Antibody Fv substitutions against the mycofactocin biosynthesis chaperone MftB

Target, MftB from Pedobacter (possibly one domain of it): MSLYPIAVVYEDVTYHFQVSEYPHYDELRCKFNVYYCGELVATFTPGKDHILHLCKKYGNVKDQLLDLVAEQIEKLYRYGFFLQ

Starting Fv, numbered sequentially along each chain: VH: EVQLVESGPALVKPTQTLTLTCSFSGFSLSTGGVEISWIRQPPGKALEWLALIFIGNGQDYITYSSSLKTRLTISKDTSKSQVVLTMTNMDPVDTATYYCARRNPGLDPDTIGKELWGRGTLVTVSS VL: QPVLTQPPSASGTPGQRVTISCSGSSSNIGSLSASWYQQVPGTAPKLLIYGSSNRASGVPDRFSGSKSATSASLAISGLQSEDEADYYCAAIDKSPNLEKVFGGGTKLTVL

Predicted structure:
Amino acid sequence: MSLYPIAVVYEDVTYHFQVSEYPHYDELRCKFNVYYCGELVATFTPGKDHILHLCKKYGNVKDQLLDLVAEQIEKLYRYGFFLQ
Amino acid sequence: EVQLVESGPALVKPTQTLTLTCSFSGFSLSTGGVEISWIRQPPGKALEWLALIFIGNGQDYITYSSSLKTRLTISKDTSKSQVVLTMTNMDPVDTATYYCARRNPGLDPDTIGKELWGRGTLVTVSS
Amino acid sequence: QPVLTQPPSASGTPGQRVTISCSGSSSNIGSLSASWYQQVPGTAPKLLIYGSSNRASGVPDRFSGSKSATSASLAISGLQSEDEADYYCAAIDKSPNLEKVFGGGTKLTVL
């Protein structure tokens, strides 16, 4: 399991997330796990047009913040979610 | 009750290294989700941000002011509930009140708008 | 020039509405947001506004914030004598390392 850091700024706060990637795409499993302070807070899976969709959300996390996280993951995988 | 207290020398000679400690009570650094910043204010002048440490569960993130980064080091001591700032090669222009501040960047909207500052500690740099 | 520019002073009479401006750039306020701090002389700063327009816990609703393009504004309605203080805007600046920057501060006098 590969964990890597993602930083996003939302409402004057820099949030530090860690992301792990399930190595193979599987419609029954979400591609990306998003952690905050060691706790799983969201999962995403690829959709059309190089856009991530929320699979599951854990707890009371702002959607706008999760959108920023997804956007940063999309930027890291600009050549495709399975070609890096 | 959550409190932050800055401590360090009141007087430093030019070229010496300043070490400041931010001590906490009322919360734990060991559970993570805590952001500690250092800010200074020369007498009668504006606030200047210096450094930040975000203390996560197992992984910390540090940011320094780009203009001062070669002189600054920030670290934590979880067992003592402290964050330490070191600033090298002090100069009279570094005379200021030094503050530490805590922000809890929780994911719950109710925590985002809470920020706590220490009372500050005056550090005078003179020959 | 400071990264964020504020007028050095502002004034008003009790009951008036006063605004304080903060000019930034695309690397800070333009693409992100601003916060505002109040500092009564002899005390530590206190967070008033975060995310450009959200009031911090315990801040009266006569304080409000807004953002337009690369600038932010703090408004104080129903001005009171205890509002006499220094006011600082702040923002995260993307260039280069997501560091925090403060404006030069505005001294508000209540006449």

All structures and binding outcomes here are computed predictions, not assay measurements.

Mutant 1. Light-chain Tyr50Asn is predicted to diminish binding relative to the starting design. The framework tyrosine rests against target Glu11. The asparagine, in a different pose, touches target Glu39 and Leu40 and hydrogen-bonds to the backbone of Gly38 and Leu40. The ring may help hold the original orientation.

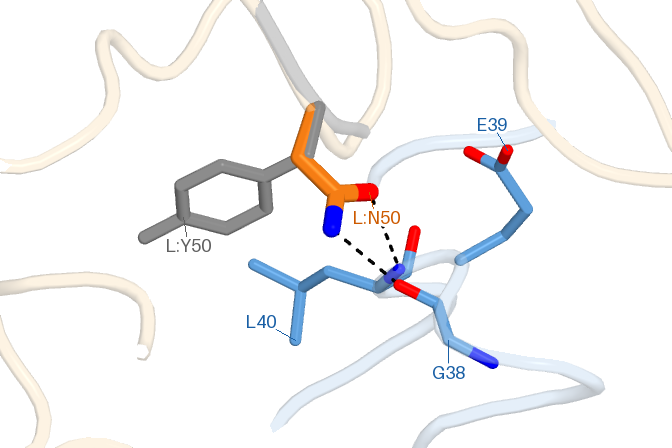
Light-chain Tyr50Asn near target Gly38, Glu39 and Leu40, with the old binder laid onto the new pose, the old side chain gray, the new one orange and target residues blue. These views use one predicted model apiece and draw its polar contacts as dashes; the discussion ignores those that don't recur across predictions.

Mutant 2. With light-chain Tyr50Ile, predicted affinity falls. The pose again changes, and isoleucine meets target Tyr35 and Leu40 instead of Glu11. Neither a polar nor an aliphatic replacement preserves the arrangement, suggesting that the tyrosine's size or flat shape matters.

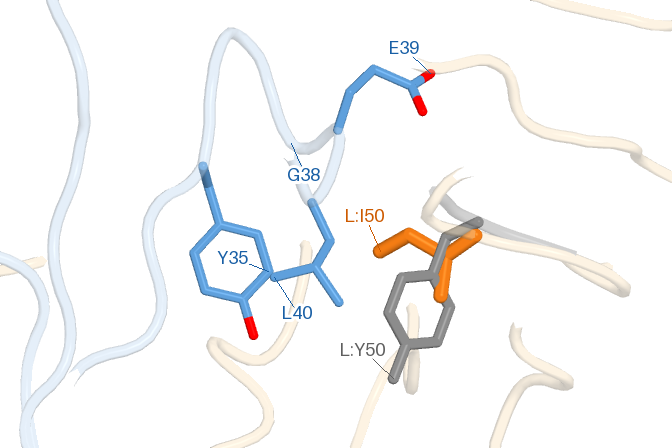
Light-chain Tyr50Ile near target Tyr35 and Leu40, with the old binder laid onto the new pose.

Mutant 3. Heavy-chain Pro109Asp is computed to be favorable and becomes the running best. Proline at this CDR-H3 position only leans on target Lys62, whereas aspartate adds a salt bridge. Heavy-chain Leu107 also gains a backbone-to-backbone hydrogen bond with that lysine. Charge pairing and a less constrained loop may both contribute.

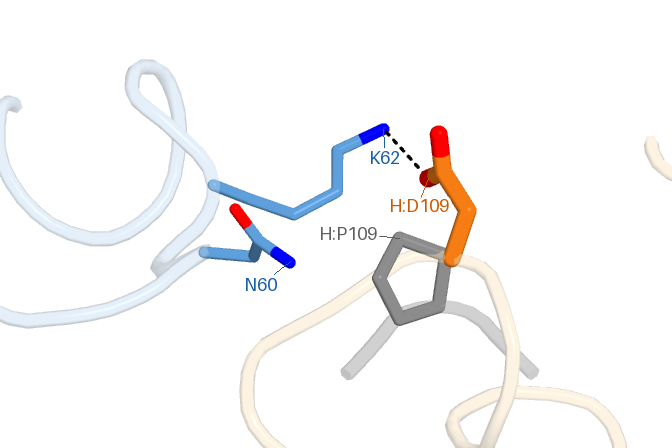
Heavy-chain Pro109Asp beside target Asn60 and Lys62.

Mutant 4. Heavy-chain Phe54Ser + Tyr61Leu + light-chain Ser35Trp is far less likely to bind, by the model. In CDR-H2 of the running best, Phe54 covers target His16, Tyr36 and Cys37, while Tyr61 touches target Pro5 and His16 and hydrogen-bonds to Gln18. Light-chain Ser35 grazes target Asp12. The mutant cannot be placed reliably; losing both rings or crowding Asp12 could be responsible.

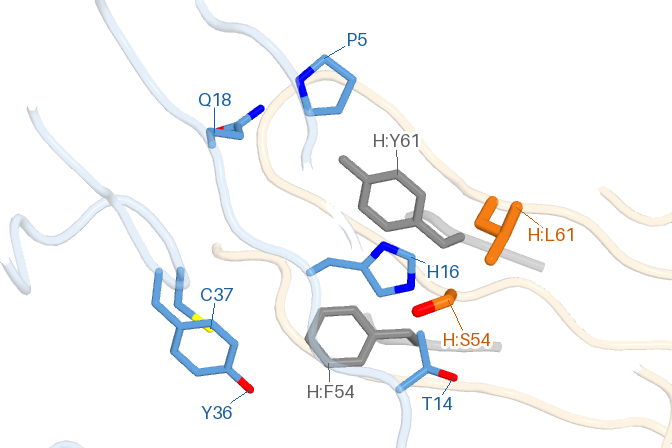
Heavy-chain Phe54Ser + Tyr61Leu near target Pro5, His16, Gln18, Tyr36 and Cys37.

Mutant 5. Heavy-chain Thr111Ser leaves predicted affinity about the same. Neither side chain at this CDR-H3 position touches the target consistently, so the lost methyl group probably matters little. Threonine stays.

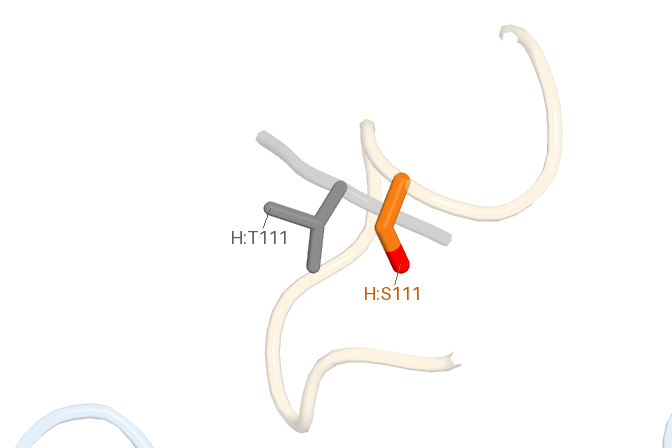
Heavy-chain Thr111Ser, with no target residue close enough to draw.

Mutant 6. Heavy-chain Phe54Tyr is computed to be unfavorable. The ring stays against target His16 and Tyr36, gaining a hydrogen bond to Tyr36 but leaving Cys37. Heavy-chain Arg103 gains a bond to target Glu11's backbone, while light-chain Ser33 and Ala34 lose theirs to target Asp12's backbone. Accommodating the hydroxyl may shift the Fv at the light chain's expense.

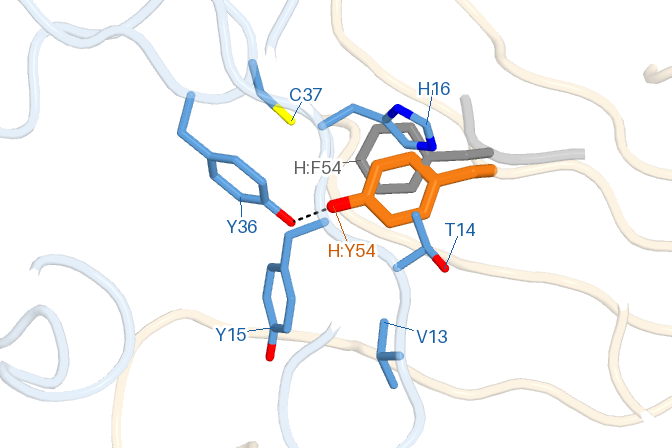
Heavy-chain Phe54Tyr near target His16, Tyr36 and Cys37.

Mutant 7. For heavy-chain Tyr61Gln + Pro105Tyr, predicted affinity falls sharply. Tyr61 gives up the ring that lies on target Pro5 and His16. Pro105, in CDR-H3, sits against target Val13 and Tyr15, with its backbone hydrogen-bonded to Tyr36, and tyrosine may be too bulky there. No dependable pose emerges, and the two effects cannot be separated.

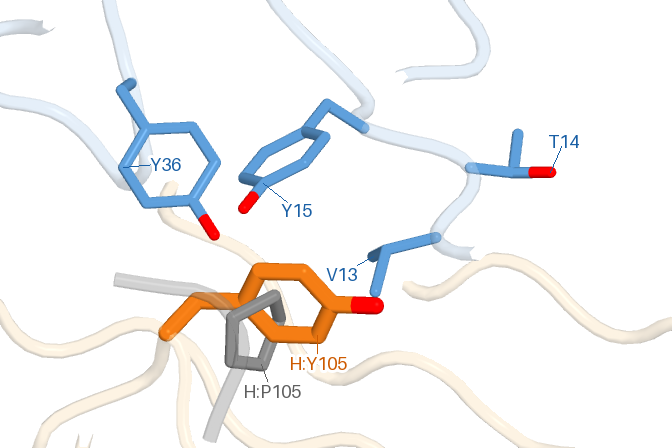
Heavy-chain Pro105Tyr near target Val13, Tyr15 and Tyr36, with the mutant laid onto the earlier design's pose.

Mutant 8. Heavy-chain Pro105Met + Glu115Ile is predicted to boost binding, and both substitutions enter the running best. Methionine keeps proline's contacts with target Val13, Tyr15 and Tyr36, while position 115 has no lasting target contact either way. A flexible nonpolar side chain may fit this patch better, but the unchanged contacts do not show which substitution helps.

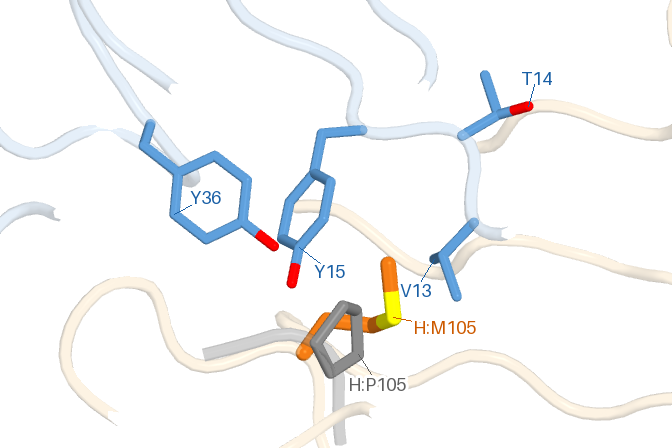
Heavy-chain Pro105Met near target Val13, Tyr15 and Tyr36.

Mutant 9. Heavy-chain Met105His + light-chain Lys100Tyr is less likely to bind, by the model. Histidine retains target Val13 and the bond to Tyr36, but trades packing on Tyr15 for a hydrogen bond to Thr14's backbone. Light-chain position 100 only brushes target Asp12 before and after, and light-chain Ala34 loses its bond to that aspartate. Either lost contact could explain the decline.

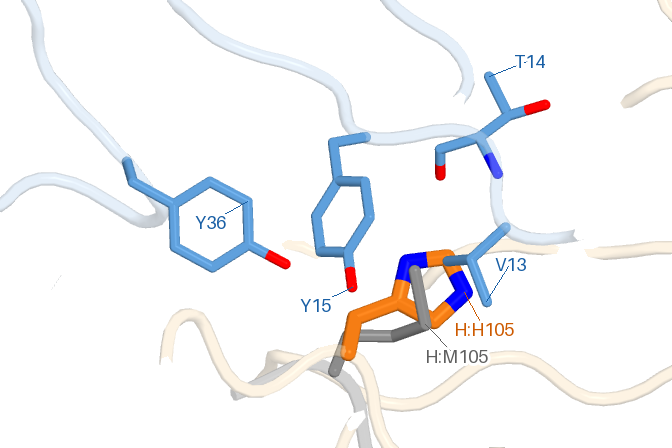
Heavy-chain Met105His near target Val13, Thr14, Tyr15 and Tyr36.

Mutant 10. Heavy-chain Gly33Asn + Arg103Trp + Thr111Met is computed to be roughly neutral and is not kept. Position 33, in CDR-H1, remains at the fringe of target Tyr36 and Cys37, and tryptophan rests on target Val13 as arginine does. Met111 skims target Glu11, Asp12 and Val13 instead of Tyr15. Heavy-chain Ile112 leaves target Tyr10 and Val13, and light-chain Leu98 leaves target Val9, so the added bulk may merely redistribute packing.

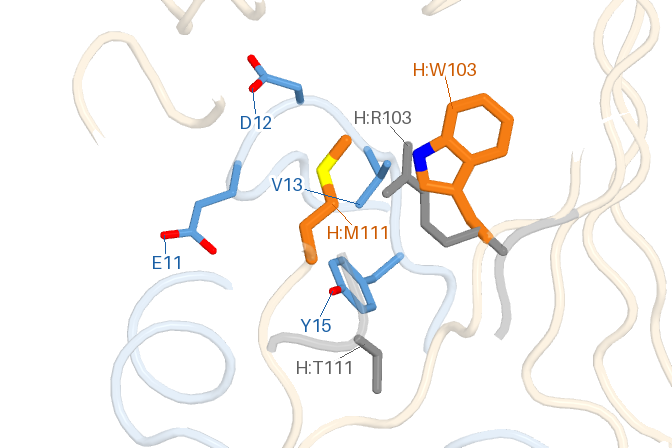
Heavy-chain Arg103Trp + Thr111Met near target Glu11, Asp12, Val13 and Tyr15.

Mutant 11. Heavy-chain Phe54Leu is predicted to diminish binding greatly. Phenylalanine lies against target His16 and Tyr36, but leucine hardly reaches Thr14 and His16, and heavy-chain Tyr61 loses target Pro5. Together with the tyrosine result, this suggests that the site favors an aromatic ring without a hydroxyl.

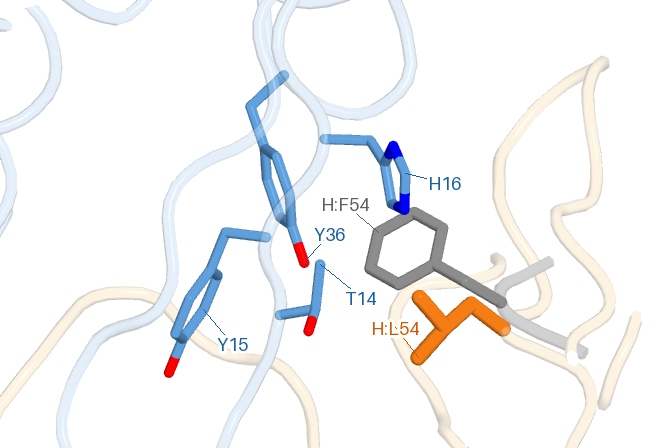
Heavy-chain Phe54Leu near target Thr14, His16 and Tyr36.

Mutant 12. Predicted affinity falls with heavy-chain Met105Ile + light-chain Gly51Lys. Isoleucine preserves methionine's contacts. In CDR-L2, lysine replaces glycine's backbone hydrogen bond to target Asp12 with packing on Glu11, and brings positive charge near target Lys62. Light-chain Ser33 and Ala34 also lose bonds to Asp12, and heavy-chain Ile112 leaves target Tyr10. A new salt bridge from heavy-chain Arg103 to Asp12 and light-chain Ser33 packing on Glu11 apparently do not compensate. The lysine is the likelier cause, though it is not tested alone.

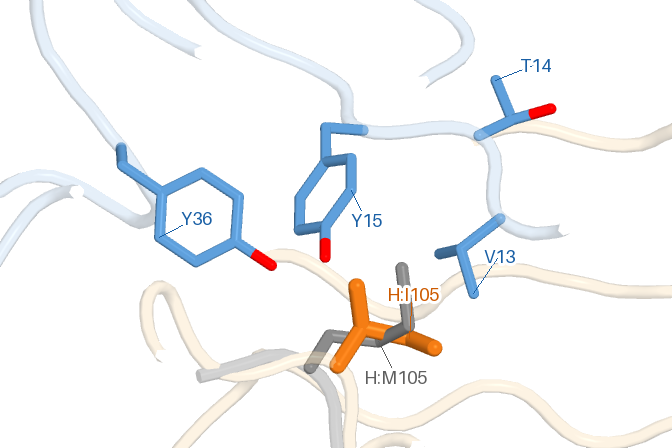
Heavy-chain Met105Ile near target Val13, Tyr15 and Tyr36.

Mutant 13. Heavy-chain Asn57Gly makes little difference to predicted binding. This CDR-H2 position loses its contact with target Cys37, while heavy-chain Asp109 regains packing on target Lys62. The Cys37 contact seems dispensable, but asparagine is retained.

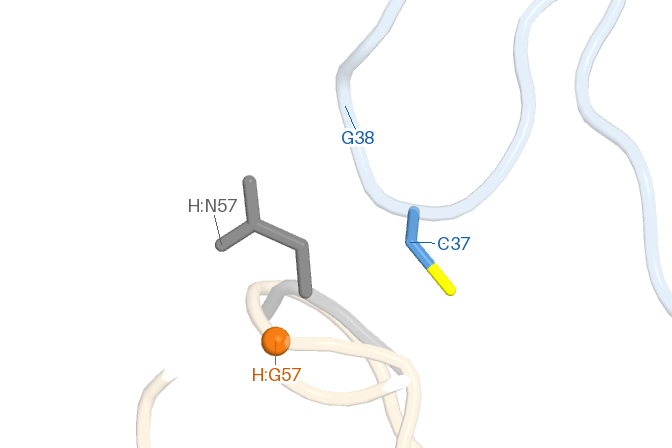
Heavy-chain Asn57Gly near target Cys37 and Gly38.

Mutant 14. Heavy-chain Asp108Thr is about as likely to bind as the running best, by the model, and is not carried forward. This CDR-H3 residue exchanges packing on target Asn60 for a backbone hydrogen bond to Lys62, while heavy-chain Leu107 slips off target Val41. The gain and losses may cancel.

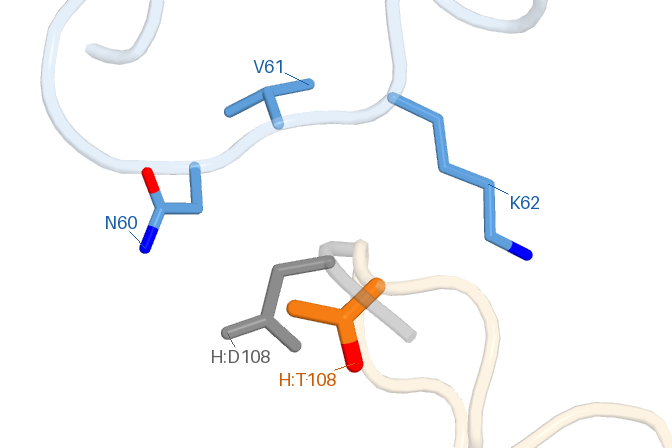
Heavy-chain Asp108Thr near target Asn60, Val61 and Lys62.

Mutant 15. Heavy-chain Asn104Pro + Gly106Asp + Leu107Ile is computed to be favorable, and all three join the running best. Position 104 stays clear of the target. Asp106 gives up glycine's backbone bond to target Tyr15 and only grazes Tyr15 and Lys62. Ile107 keeps leucine's contacts with target Tyr15, Phe17, Tyr36, Val41, Val61 and Lys62 and adds Leu65, while heavy-chain Asp109 gains a backbone bond to Lys62. Fuller hydrophobic packing or a stiffer CDR-H3 could explain the gain, but no substitution is isolated.

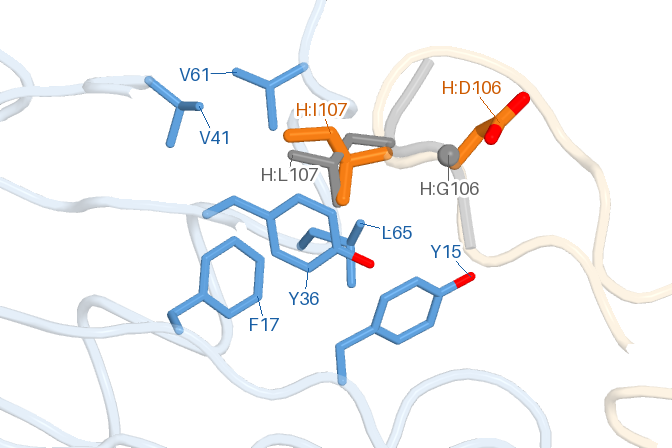
Heavy-chain Gly106Asp + Leu107Ile among target Tyr15, Phe17, Tyr36, Val41, Val61 and Leu65.

Mutant 16. Heavy-chain Phe54Tyr + Ile107Leu + Asp108Thr is computed to be strongly unfavorable. Tyr54 again adds a hydrogen bond to target Tyr36, and Thr108 touches target Asn60 as aspartate does. Leu107 loses target Val41, Leu65 and the backbone bond to Lys62. Since Phe54Tyr alone is unfavorable in an earlier background and Asp108Thr neutral, the tyrosine and the poorer packing at 107 probably share the cost.

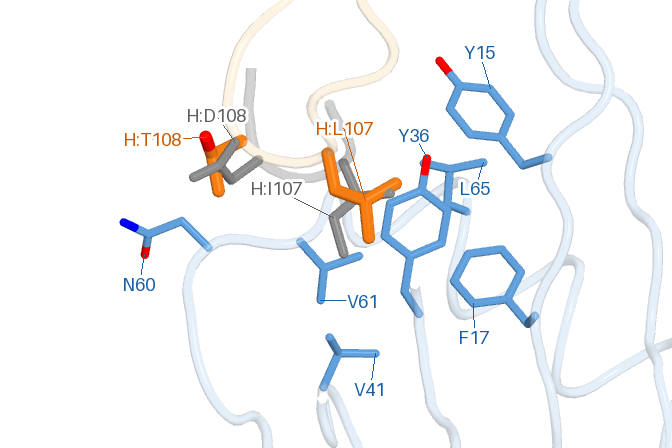
Heavy-chain Ile107Leu + Asp108Thr near target Tyr15, Phe17, Tyr36, Val41, Asn60, Val61 and Leu65.

The best design overall is mutant 15, which carries heavy-chain Asn104Pro + Pro105Met + Gly106Asp + Leu107Ile + Pro109Asp + Glu115Ile and the original light chain. Its interface is modelled with confidence, and its predicted binding is far better than the starting design's.

Final Fv: VH: EVQLVESGPALVKPTQTLTLTCSFSGFSLSTGGVEISWIRQPPGKALEWLALIFIGNGQDYITYSSSLKTRLTISKDTSKSQVVLTMTNMDPVDTATYYCARRPMDIDDDTIGKILWGRGTLVTVSS VL: QPVLTQPPSASGTPGQRVTISCSGSSSNIGSLSASWYQQVPGTAPKLLIYGSSNRASGVPDRFSGSKSATSASLAISGLQSEDEADYYCAAIDKSPNLEKVFGGGTKLTVL

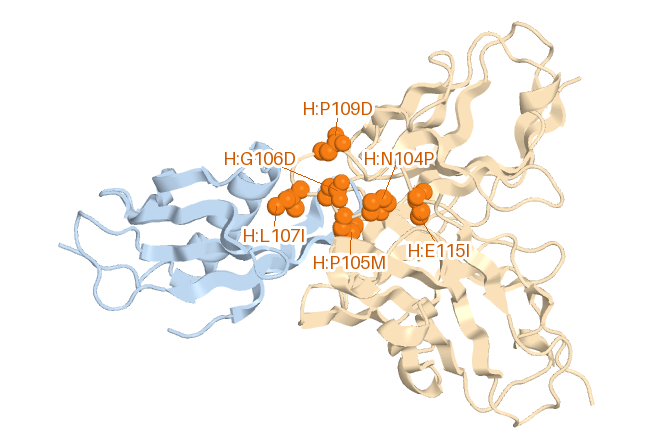
The final complex, with the target pale blue, the binder pale orange and side chains that differ from the start as orange spheres.

Against MftB, the predictions favor a branched hydrophobic residue at heavy-chain 107, with isoleucine reaching across target Tyr15, Phe17, Tyr36, Val41, Val61 and Leu65. Nearby, they favor nonpolar packing on target Val13 and Tyr15, supplied by heavy-chain Met105. Heavy-chain Asp109 suits target Lys62, although the final model shows a backbone hydrogen bond there rather than the initial salt bridge. Target His16 and Tyr36 are best met by heavy-chain Phe54, flanked by Tyr61, whose replacement is tested only in combinations.

On the light chain, the predictions favor keeping Tyr50, along with the small residues Ser33, Ala34 and Gly51 that hydrogen-bond to target Asp12. Asn54 bonds to target Glu11, and Leu32, Ile92 and Leu98 cover target Val9. Heavy-chain positions 57, 108 and 111 appear tolerant of the changes tried. The predictions argue against removing or hydroxylating the ring of heavy-chain Phe54, placing positive charge near target Lys62, and accepting new contacts at the cost of the hydrogen bonds around target Asp12.